Biochemist: The target is an RRM domain-containing protein from Trichinella pseudospiralis: MERQGYDTVVLIDLRSSMNELELSAICSQFGRVMLCEIVDDLPKIGIVSMENSKEASALLQSKKMRSICEFCVPLSQEGGQNI

The starting binder is this nanobody: QVQLVESGGGLVQAGGSLRLSCAASGNIDNLVAMGWYRQTPGSQRELVATIDAQPKPDAGNTNYVDSVKGRFTISGDNAKNTVYLQMSSLKPEDTAVYYCNLLQYDPETNKIRSYWGQGTQVTVSS

This is the structural model for those sequences.
């Protein structure tokens, strides 16, 4: 089955004090949060899945999100293999 | 299941250049991103540059921290599963151990896995 768009965003270099509860609360402003995890602590890297791609796109482009992490990167739904 | 090996570090005079390489081996299916980080003793590892994985070759978005913009370039060679960091106009404050990072999505567990190399020392003398 072919994937369309993205619903998951990787958040690179979050503030050192960020936790999953706080991150989920911030991301919920863009819609329903389906997954919210901190996957590395040094540097702090998070992953957030939204209910749909419109919500994920809004999160990705938000100035608010850019104030809490250095970069926001979409997780490719089509299986990104190329760098 | 992913191994990262950095190379290309060394001693260089201020104003000089180096190219770091990071070769990935193992199963890199569902690659999310690769990046370069650096660390000095007593400090936290800090981000330098990232490149996003994309379905199409040569389509990856690159990102840089402000302190290296215009001096460093991250790039990839998909045939070799290798990412590079071209460093130019090096300054003493660029002295650090440089680490390669790889983020991989595991669809069976819905988890992101983070892998790190052993690091390569870059020393910039004034």
């Amino acid at each position: 089955m072919e994937r369309q768009g993205y619903d998951t965003v990787v958040l690179i270099d979050l503030r050192s004090s960020m936790n999953e509860l706080e991150l989920s609360a911030i991301c919920s402003q863009f819609g329903r949060v389906m997954l919210c995890e901190i996957v590395d602590d040094l540097p702090k890297i998070g992953i957030v899945s939204m209910e749909n791609s419109k919500e994920a796109s809004a999160l990705l482009q938000s100035k608010k999100m850019r104030s809490i992490c250095e970069f926001c990167v979409p997780l490719s739904q089509e299986g990104g293999q190329n760098i | 299941q992913v191994q990262l090996v950095e190379s290309g570090g060394g001693l260089v005079q201020a104003g000089g250049s180096l190219r770091l390489s990071c070769a990935a081996s193992g199963n890199i299916d569902n690659l999310v991103a690769m990046g370069w980080y650096r660390q000095t003793p007593g400090s936290q590892r800090e981000l330098v540059a990232t490149i996003d994985a994309q379905p199409k070759p040569d389509a990856g978005n690159t990102n840089y921290v402000d302190s290296v913009k215009g001096r460093f370039t991250i790039s990839g060679d998909n045939a070799k599963n290798t990412v590079y960091l071209q460093m130019s106009s090096l300054k003493p404050e660029d002295t650090a151990v440089y680490y390669c990072n790889l983020l991989q999505y595991d669809p069976e567990t819905n988890k992101i896995r983070s892998y790190w190399g052993q690091g390569t020392q870059v020393t910039v003398s004034s």

Structural biologist: Every structure and binding effect we discuss is predicted, not measured.

Biochemist: Numbering sequentially along each chain, the binder's first edits are p.Ile51Tyr and p.Pro57Lys, both in CDR2. What happens?

Structural biologist: They are predicted to be tolerated. Tyr51 rests against target Ile83 as isoleucine does, while Lys57 gives up proline's contact with target Asn82. Other binder residues gather around Ile83, but binder Gln54 loses a backbone hydrogen bond to Asn82, so gains and losses may cancel. The starting design remains the incumbent, our best so far.

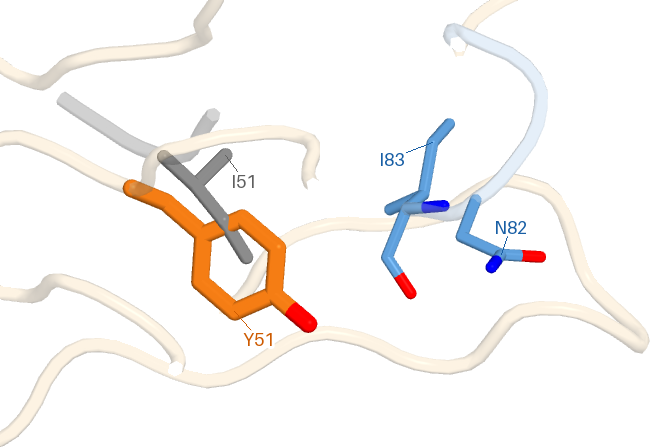
Binder edit p.Ile51Tyr is shown with the old side chain gray, the new one orange, and target Asn82 and Ile83 blue. In every panel, a dashed line is a polar contact in that particular model; the discussion ignores those that don't recur across predictions.

Biochemist: What about p.Gln54Glu in CDR2 with p.Leu103Ile in CDR3?

Structural biologist: The predicted effect is neutral, and neither is kept. In the incumbent, Gln54 hydrogen-bonds to target Asn82 and Leu103 meets target Ile45. The variant cannot be placed reliably, so its contacts are unknown.

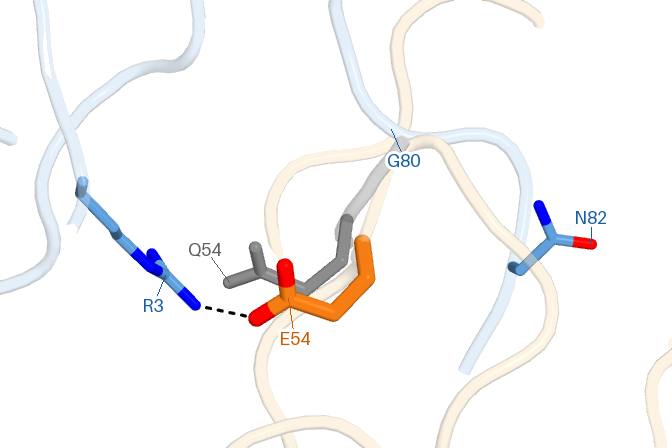
Edit p.Gln54Glu appears with target Arg3, Gly80 and Asn82.

Biochemist: And p.Pro55Leu in CDR2 with p.Ser114Lys in CDR3?

Structural biologist: These are predicted to be tolerated, leaving the incumbent in place. Its Pro55 contacts target Glu78 and Asn82, while its Ser114 grazes target Asp40. Where the replacements sit is uncertain.

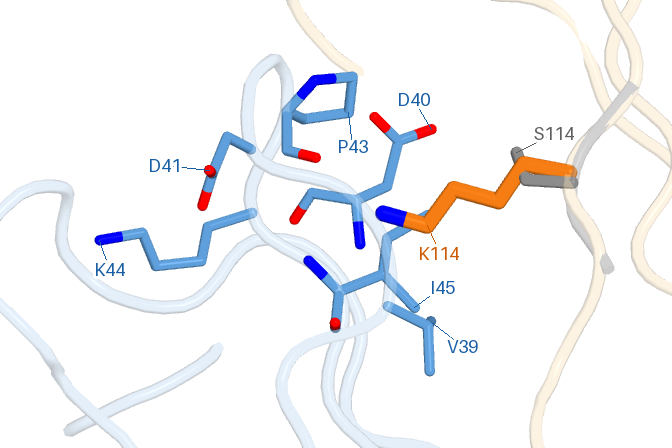
Edit p.Ser114Lys is laid onto the earlier pose, with target Asp40, Asp41 and Lys44.

Biochemist: This round combines p.Asn30Arg in CDR1 with p.Gln54Glu. How does it fare?

Structural biologist: The modelled interface improves, and both edits enter the incumbent. Binder Glu54 keeps the backbone bonds to target Asn82 and adds a salt bridge to target Arg3, which neutral glutamine cannot form. Binder position 30 goes from brushing target Gly80 and Gln81 to brushing Gln77 through Gly80. The charge pair may help, but Glu54 brings no gain alongside Ile103, so neither edit earns sole credit.

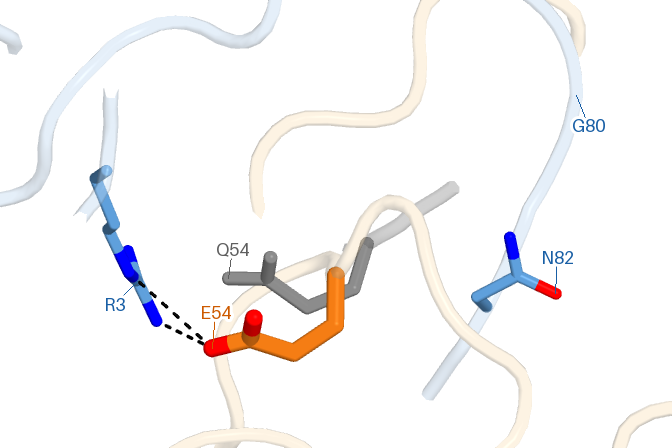
Target Arg3, Gly80 and Asn82 are drawn around p.Gln54Glu.

Biochemist: On that background, what do p.Lys56Asn and p.Asp58Phe do in CDR2?

Structural biologist: Their predicted effect is negative, so they are dropped. The incumbent's Lys56 only skims target Met1 and Asn82, and its Asp58 has no stable partner. With no dependable pose for the variant, contacts don't explain the loss.

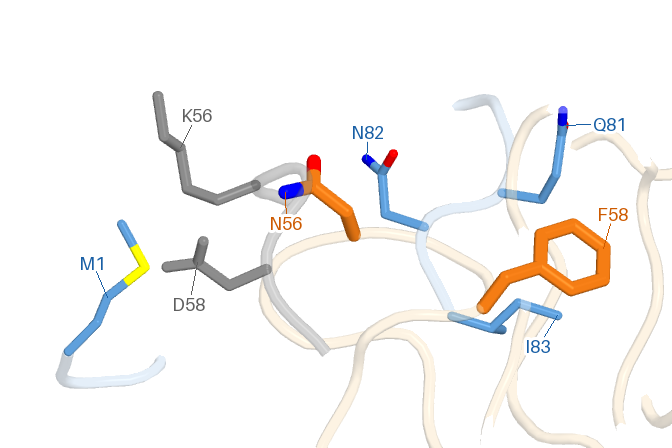
Edits p.Lys56Asn and p.Asp58Phe are superimposed on the earlier pose, with target Met1 and Asn82.

Biochemist: Suppose p.Asp58Phe comes with p.Asp52Ala, also in CDR2?

Structural biologist: The modelled interface deteriorates sharply, and the incumbent stands. Its Asp52 forms a salt bridge with target Arg3 and lies against target Val73. Alanine cannot keep that charge pair, but the new arrangement is unresolved, and the blame cannot be divided between the edits.

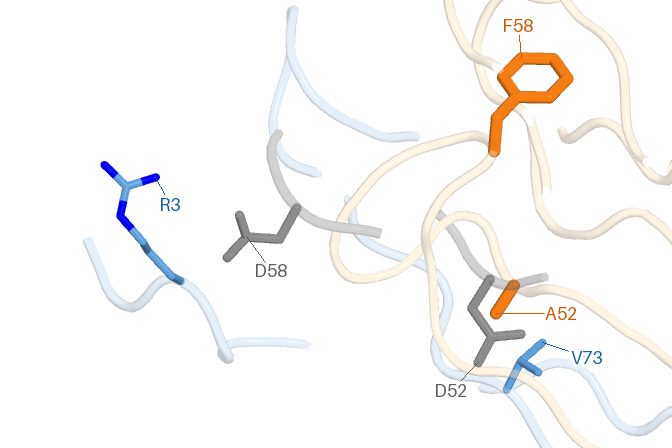
Edits p.Asp52Ala and p.Asp58Phe appear with target Arg3 and Val73.

Biochemist: And p.Asp58Phe with another CDR2 edit, p.Ala53Thr?

Structural biologist: That pair is predicted to be damaging and is discarded. Binder Ala53 lightly touches target Arg3 and Asn82; threonine's placement is unclear. All three Phe58 variants lose ground, which suggests a cost to swapping that charged residue for a greasy ring, though the edit never appears alone.

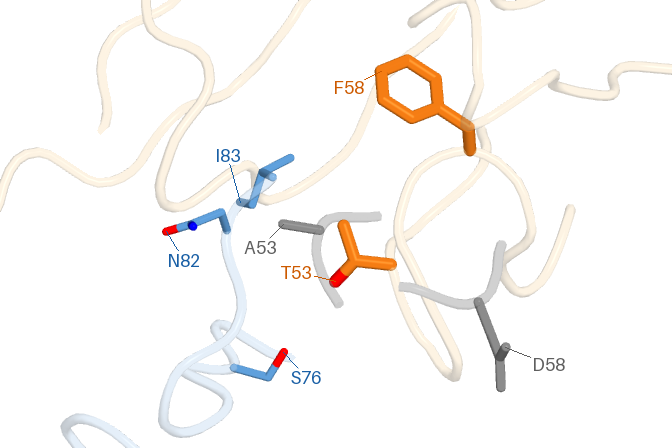
Edits p.Ala53Thr and p.Asp58Phe are shown with target Ser76, Asn82 and Ile83.

Biochemist: What comes of p.Val32Trp in CDR1 with p.Lys56Ala?

Structural biologist: They are predicted to be tolerated, without displacing the incumbent. Binder Val32 contacts target Val10 and Leu75, whereas the larger tryptophan reaches Thr8, Ile47, Leu75 and Gly79. Binder Ala56 has no lasting contact. Packing elsewhere is both gained and lost, so the extra bulk seems merely to redistribute the fit.

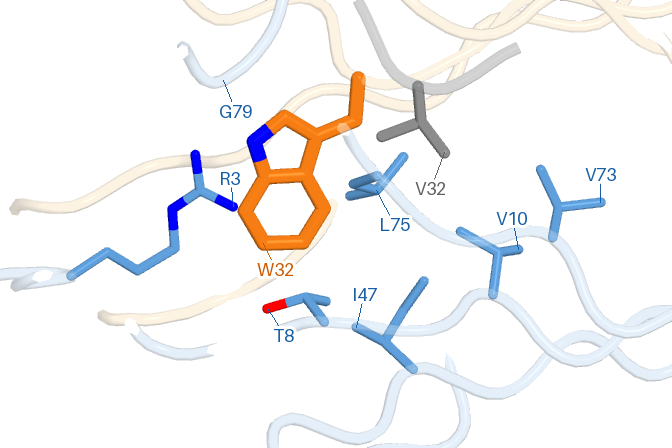
Edit p.Val32Trp is drawn with target Thr8, Val10, Ile47, Leu75 and Gly79.

Biochemist: How about p.Ile28Val and p.Arg30Tyr, both in CDR1?

Structural biologist: The predicted effect is negative, so the binder keeps Ile28 and Arg30. Both make only glancing contact with the target loop around Gly80. Those light touches offer little explanation, and the variant has no trustworthy pose.

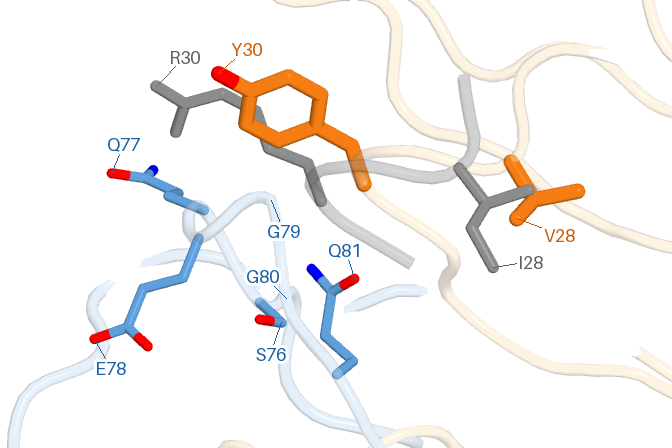
Edits p.Arg30Tyr and p.Ile28Val appear with target Ser76 through Gln81.

Biochemist: In CDR3, what follows from p.Tyr105Phe and p.Asn110Ile?

Structural biologist: The modelled interface deteriorates, and neither carries forward. Binder Tyr105 leans on target Ile47 and Leu75, while binder Asn110 skirts target Leu35, Glu37 and Ile47. Both edits remove polar groups, so greater hydrophobicity apparently isn't enough here, although the new contacts are unknown.

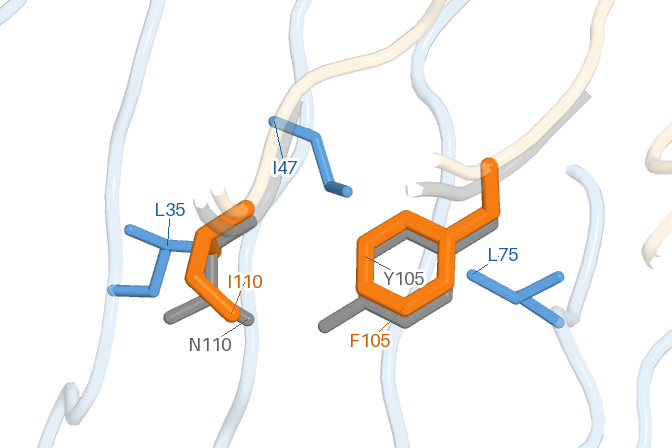
Target Leu35, Ile47 and Leu75 accompany p.Tyr105Phe and p.Asn110Ile.

Biochemist: What does a round with p.Val32Tyr and p.Pro57Thr give?

Structural biologist: The predicted effect is neutral, and the incumbent stays. Binder Tyr32 keeps target Leu75 but loses Val10, and binder Thr57 loses proline's faint touch on target Asn82. The pose shifts, with binder Leu103 picking up Val10 and binder Gln44 hydrogen-bonding to target Asp13, perhaps offsetting lost packing.

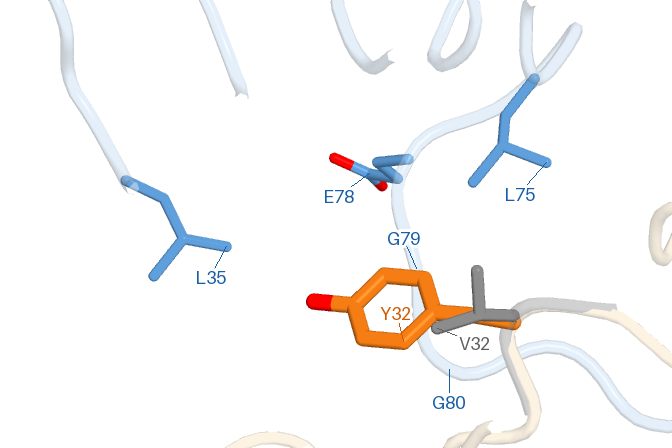
Edit p.Val32Tyr is shown with target Leu75, Glu78 and Gly79, the old binder laid onto the new pose.

Biochemist: And shortening two side chains, with p.Glu54Asp and p.Asn110Ser?

Structural biologist: The pair is predicted to be tolerated, but isn't adopted. Binder Asp54 loses glutamate's links to target Arg3 and Asn82, while binder Ser110 still grazes target Glu37 and Ile47. That argues against the Glu54 salt bridge being essential.

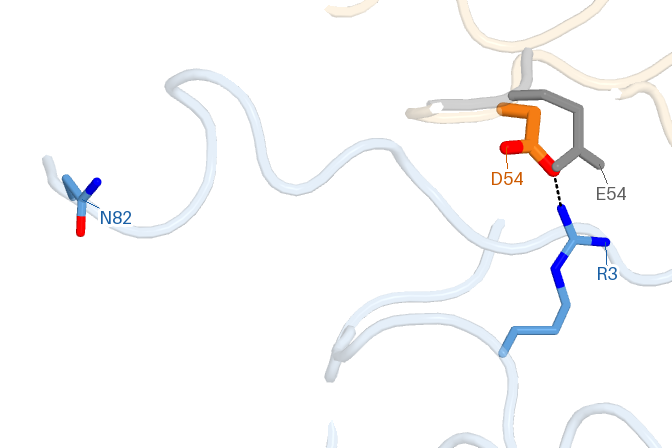
Edit p.Glu54Asp appears with target Arg3 and Asn82.

Biochemist: What about p.Asp52Ala with p.Ala53Gly?

Structural biologist: The modelled interface holds level, so the incumbent is unchanged. Binder Ala52 retains target Val73 without the Arg3 salt bridge, and binder Gly53 now brushes target Gln81. Some hydrogen bonding to target Asn82 also goes. The charge at binder position 52 therefore looks dispensable in this setting.

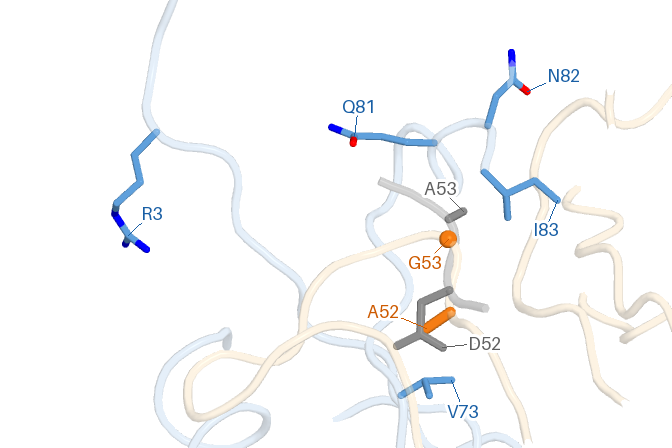
Edits p.Asp52Ala and p.Ala53Gly are drawn with target Arg3, Val73 and Gln81.

Biochemist: How do p.Val32Leu and p.Asp52Leu fare?

Structural biologist: They are predicted to be damaging and are set aside. The incumbent's Val32 meets target Val10 and Leu75, and its Asp52 meets target Arg3 and Val73. Since position 32 accepts larger rings, leucine's bulk at 52 is a plausible cause, but no reliable pose supports that inference.

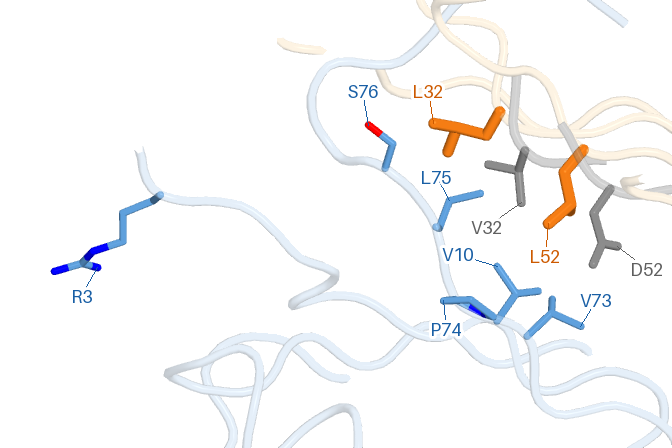
Edits p.Asp52Leu and p.Val32Leu appear with target Arg3, Val10, Val73 and Leu75.

Biochemist: And p.Asp52Ala with p.Lys56Asn?

Structural biologist: Together they are predicted to be strongly advantageous, and both join the incumbent. Binder Ala52 gives up target Arg3 but stays on Val73. Where lysine hardly engages, binder Asn56 hydrogen-bonds to the backbone of target Leu60 and Cys72, a job that suits its short amide. Binder Glu54 trades its Asn82 bonds for packing against target Pro74 and Ser76, and binder Pro57 reaches Leu60.

Releasing Arg3 may let CDR2 settle where asparagine finds those partners. Neither edit brings a gain in its other pairings, so the benefit seems to depend on context.

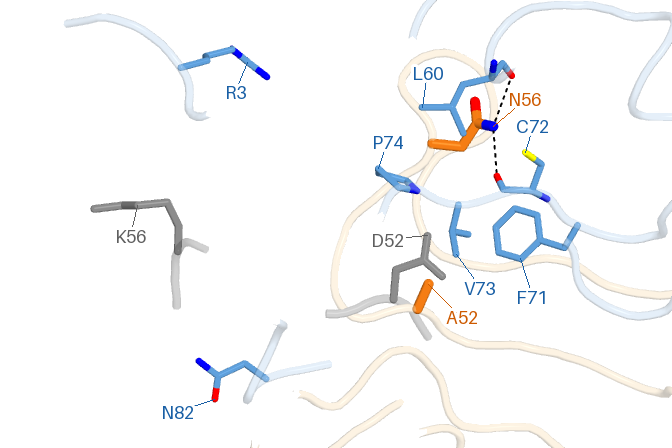
Edits p.Asp52Ala and p.Lys56Asn are shown with target Arg3, Leu60, Cys72 and Val73.

Biochemist: From there, what do p.Asn56Ser and p.Leu103Ile do?

Structural biologist: The predicted effect is strongly negative, and both are rejected. Binder Ser56 loses asparagine's hydrogen bonds and only skims target Cys72 and Pro74. Binder Ile103 keeps leucine's contacts with target Ile12 and Ile45. Elsewhere, binder Asp58 leaves target Gln61, and binder Lys111 loses its salt bridge to target Glu37. Serine is probably too short to reach the backbone, though Ile103 may contribute.

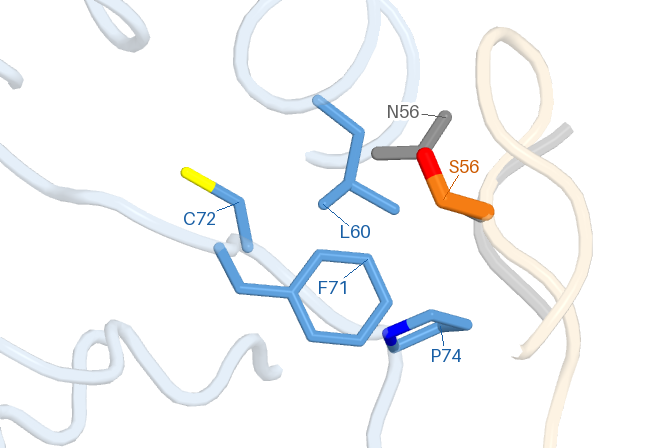
Edit p.Asn56Ser appears with target Leu60, Phe71, Cys72 and Pro74.

Biochemist: Which design is best overall?

Structural biologist: The one carrying p.Asn30Arg, p.Asp52Ala, p.Gln54Glu and p.Lys56Asn. Its modelled interface improves greatly on the start and is predicted with moderate confidence. Its sequence is: QVQLVESGGGLVQAGGSLRLSCAASGNIDRLVAMGWYRQTPGSQRELVATIAAEPNPDAGNTNYVDSVKGRFTISGDNAKNTVYLQMSSLKPEDTAVYYCNLLQYDPETNKIRSYWGQGTQVTVSS

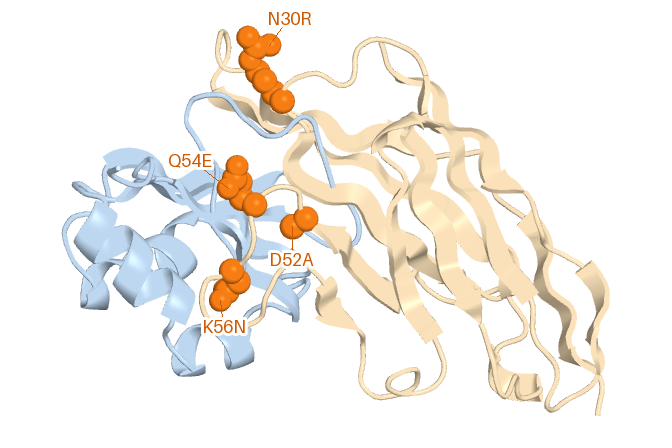
The whole complex shows the target in pale blue, the binder in pale orange, and side chains changed from the start as orange spheres.

Biochemist: So what does this target want from a binder?

Structural biologist: The predictions favor hydrophobic cover for its strands: binder Val32 on target Val10, Leu103 on Ile12 and Ile45, and Ile112 on Ile47. In the target's loops, Leu75 takes binder Tyr105, and Ile83 takes binder Leu31, Met34 and Ile51. Polar contacts complete the site, with binder Lys111 pairing with target Glu37, Ser114 and Trp116 bonding to Asp41, and framework Asn63 to Glu70.

In CDR2, they favor a small alanine at 52 together with an asparagine at 56 that reaches the target backbone, on a background of Arg30 and Glu54. They disfavor variants with phenylalanine at 58, leucine at 52 or serine at 56, as well as Val28 with Tyr30 and Phe105 with Ile110, while aromatic bulk at 32 shows no net gain. Since every edit comes paired, these are predicted preferences for combinations.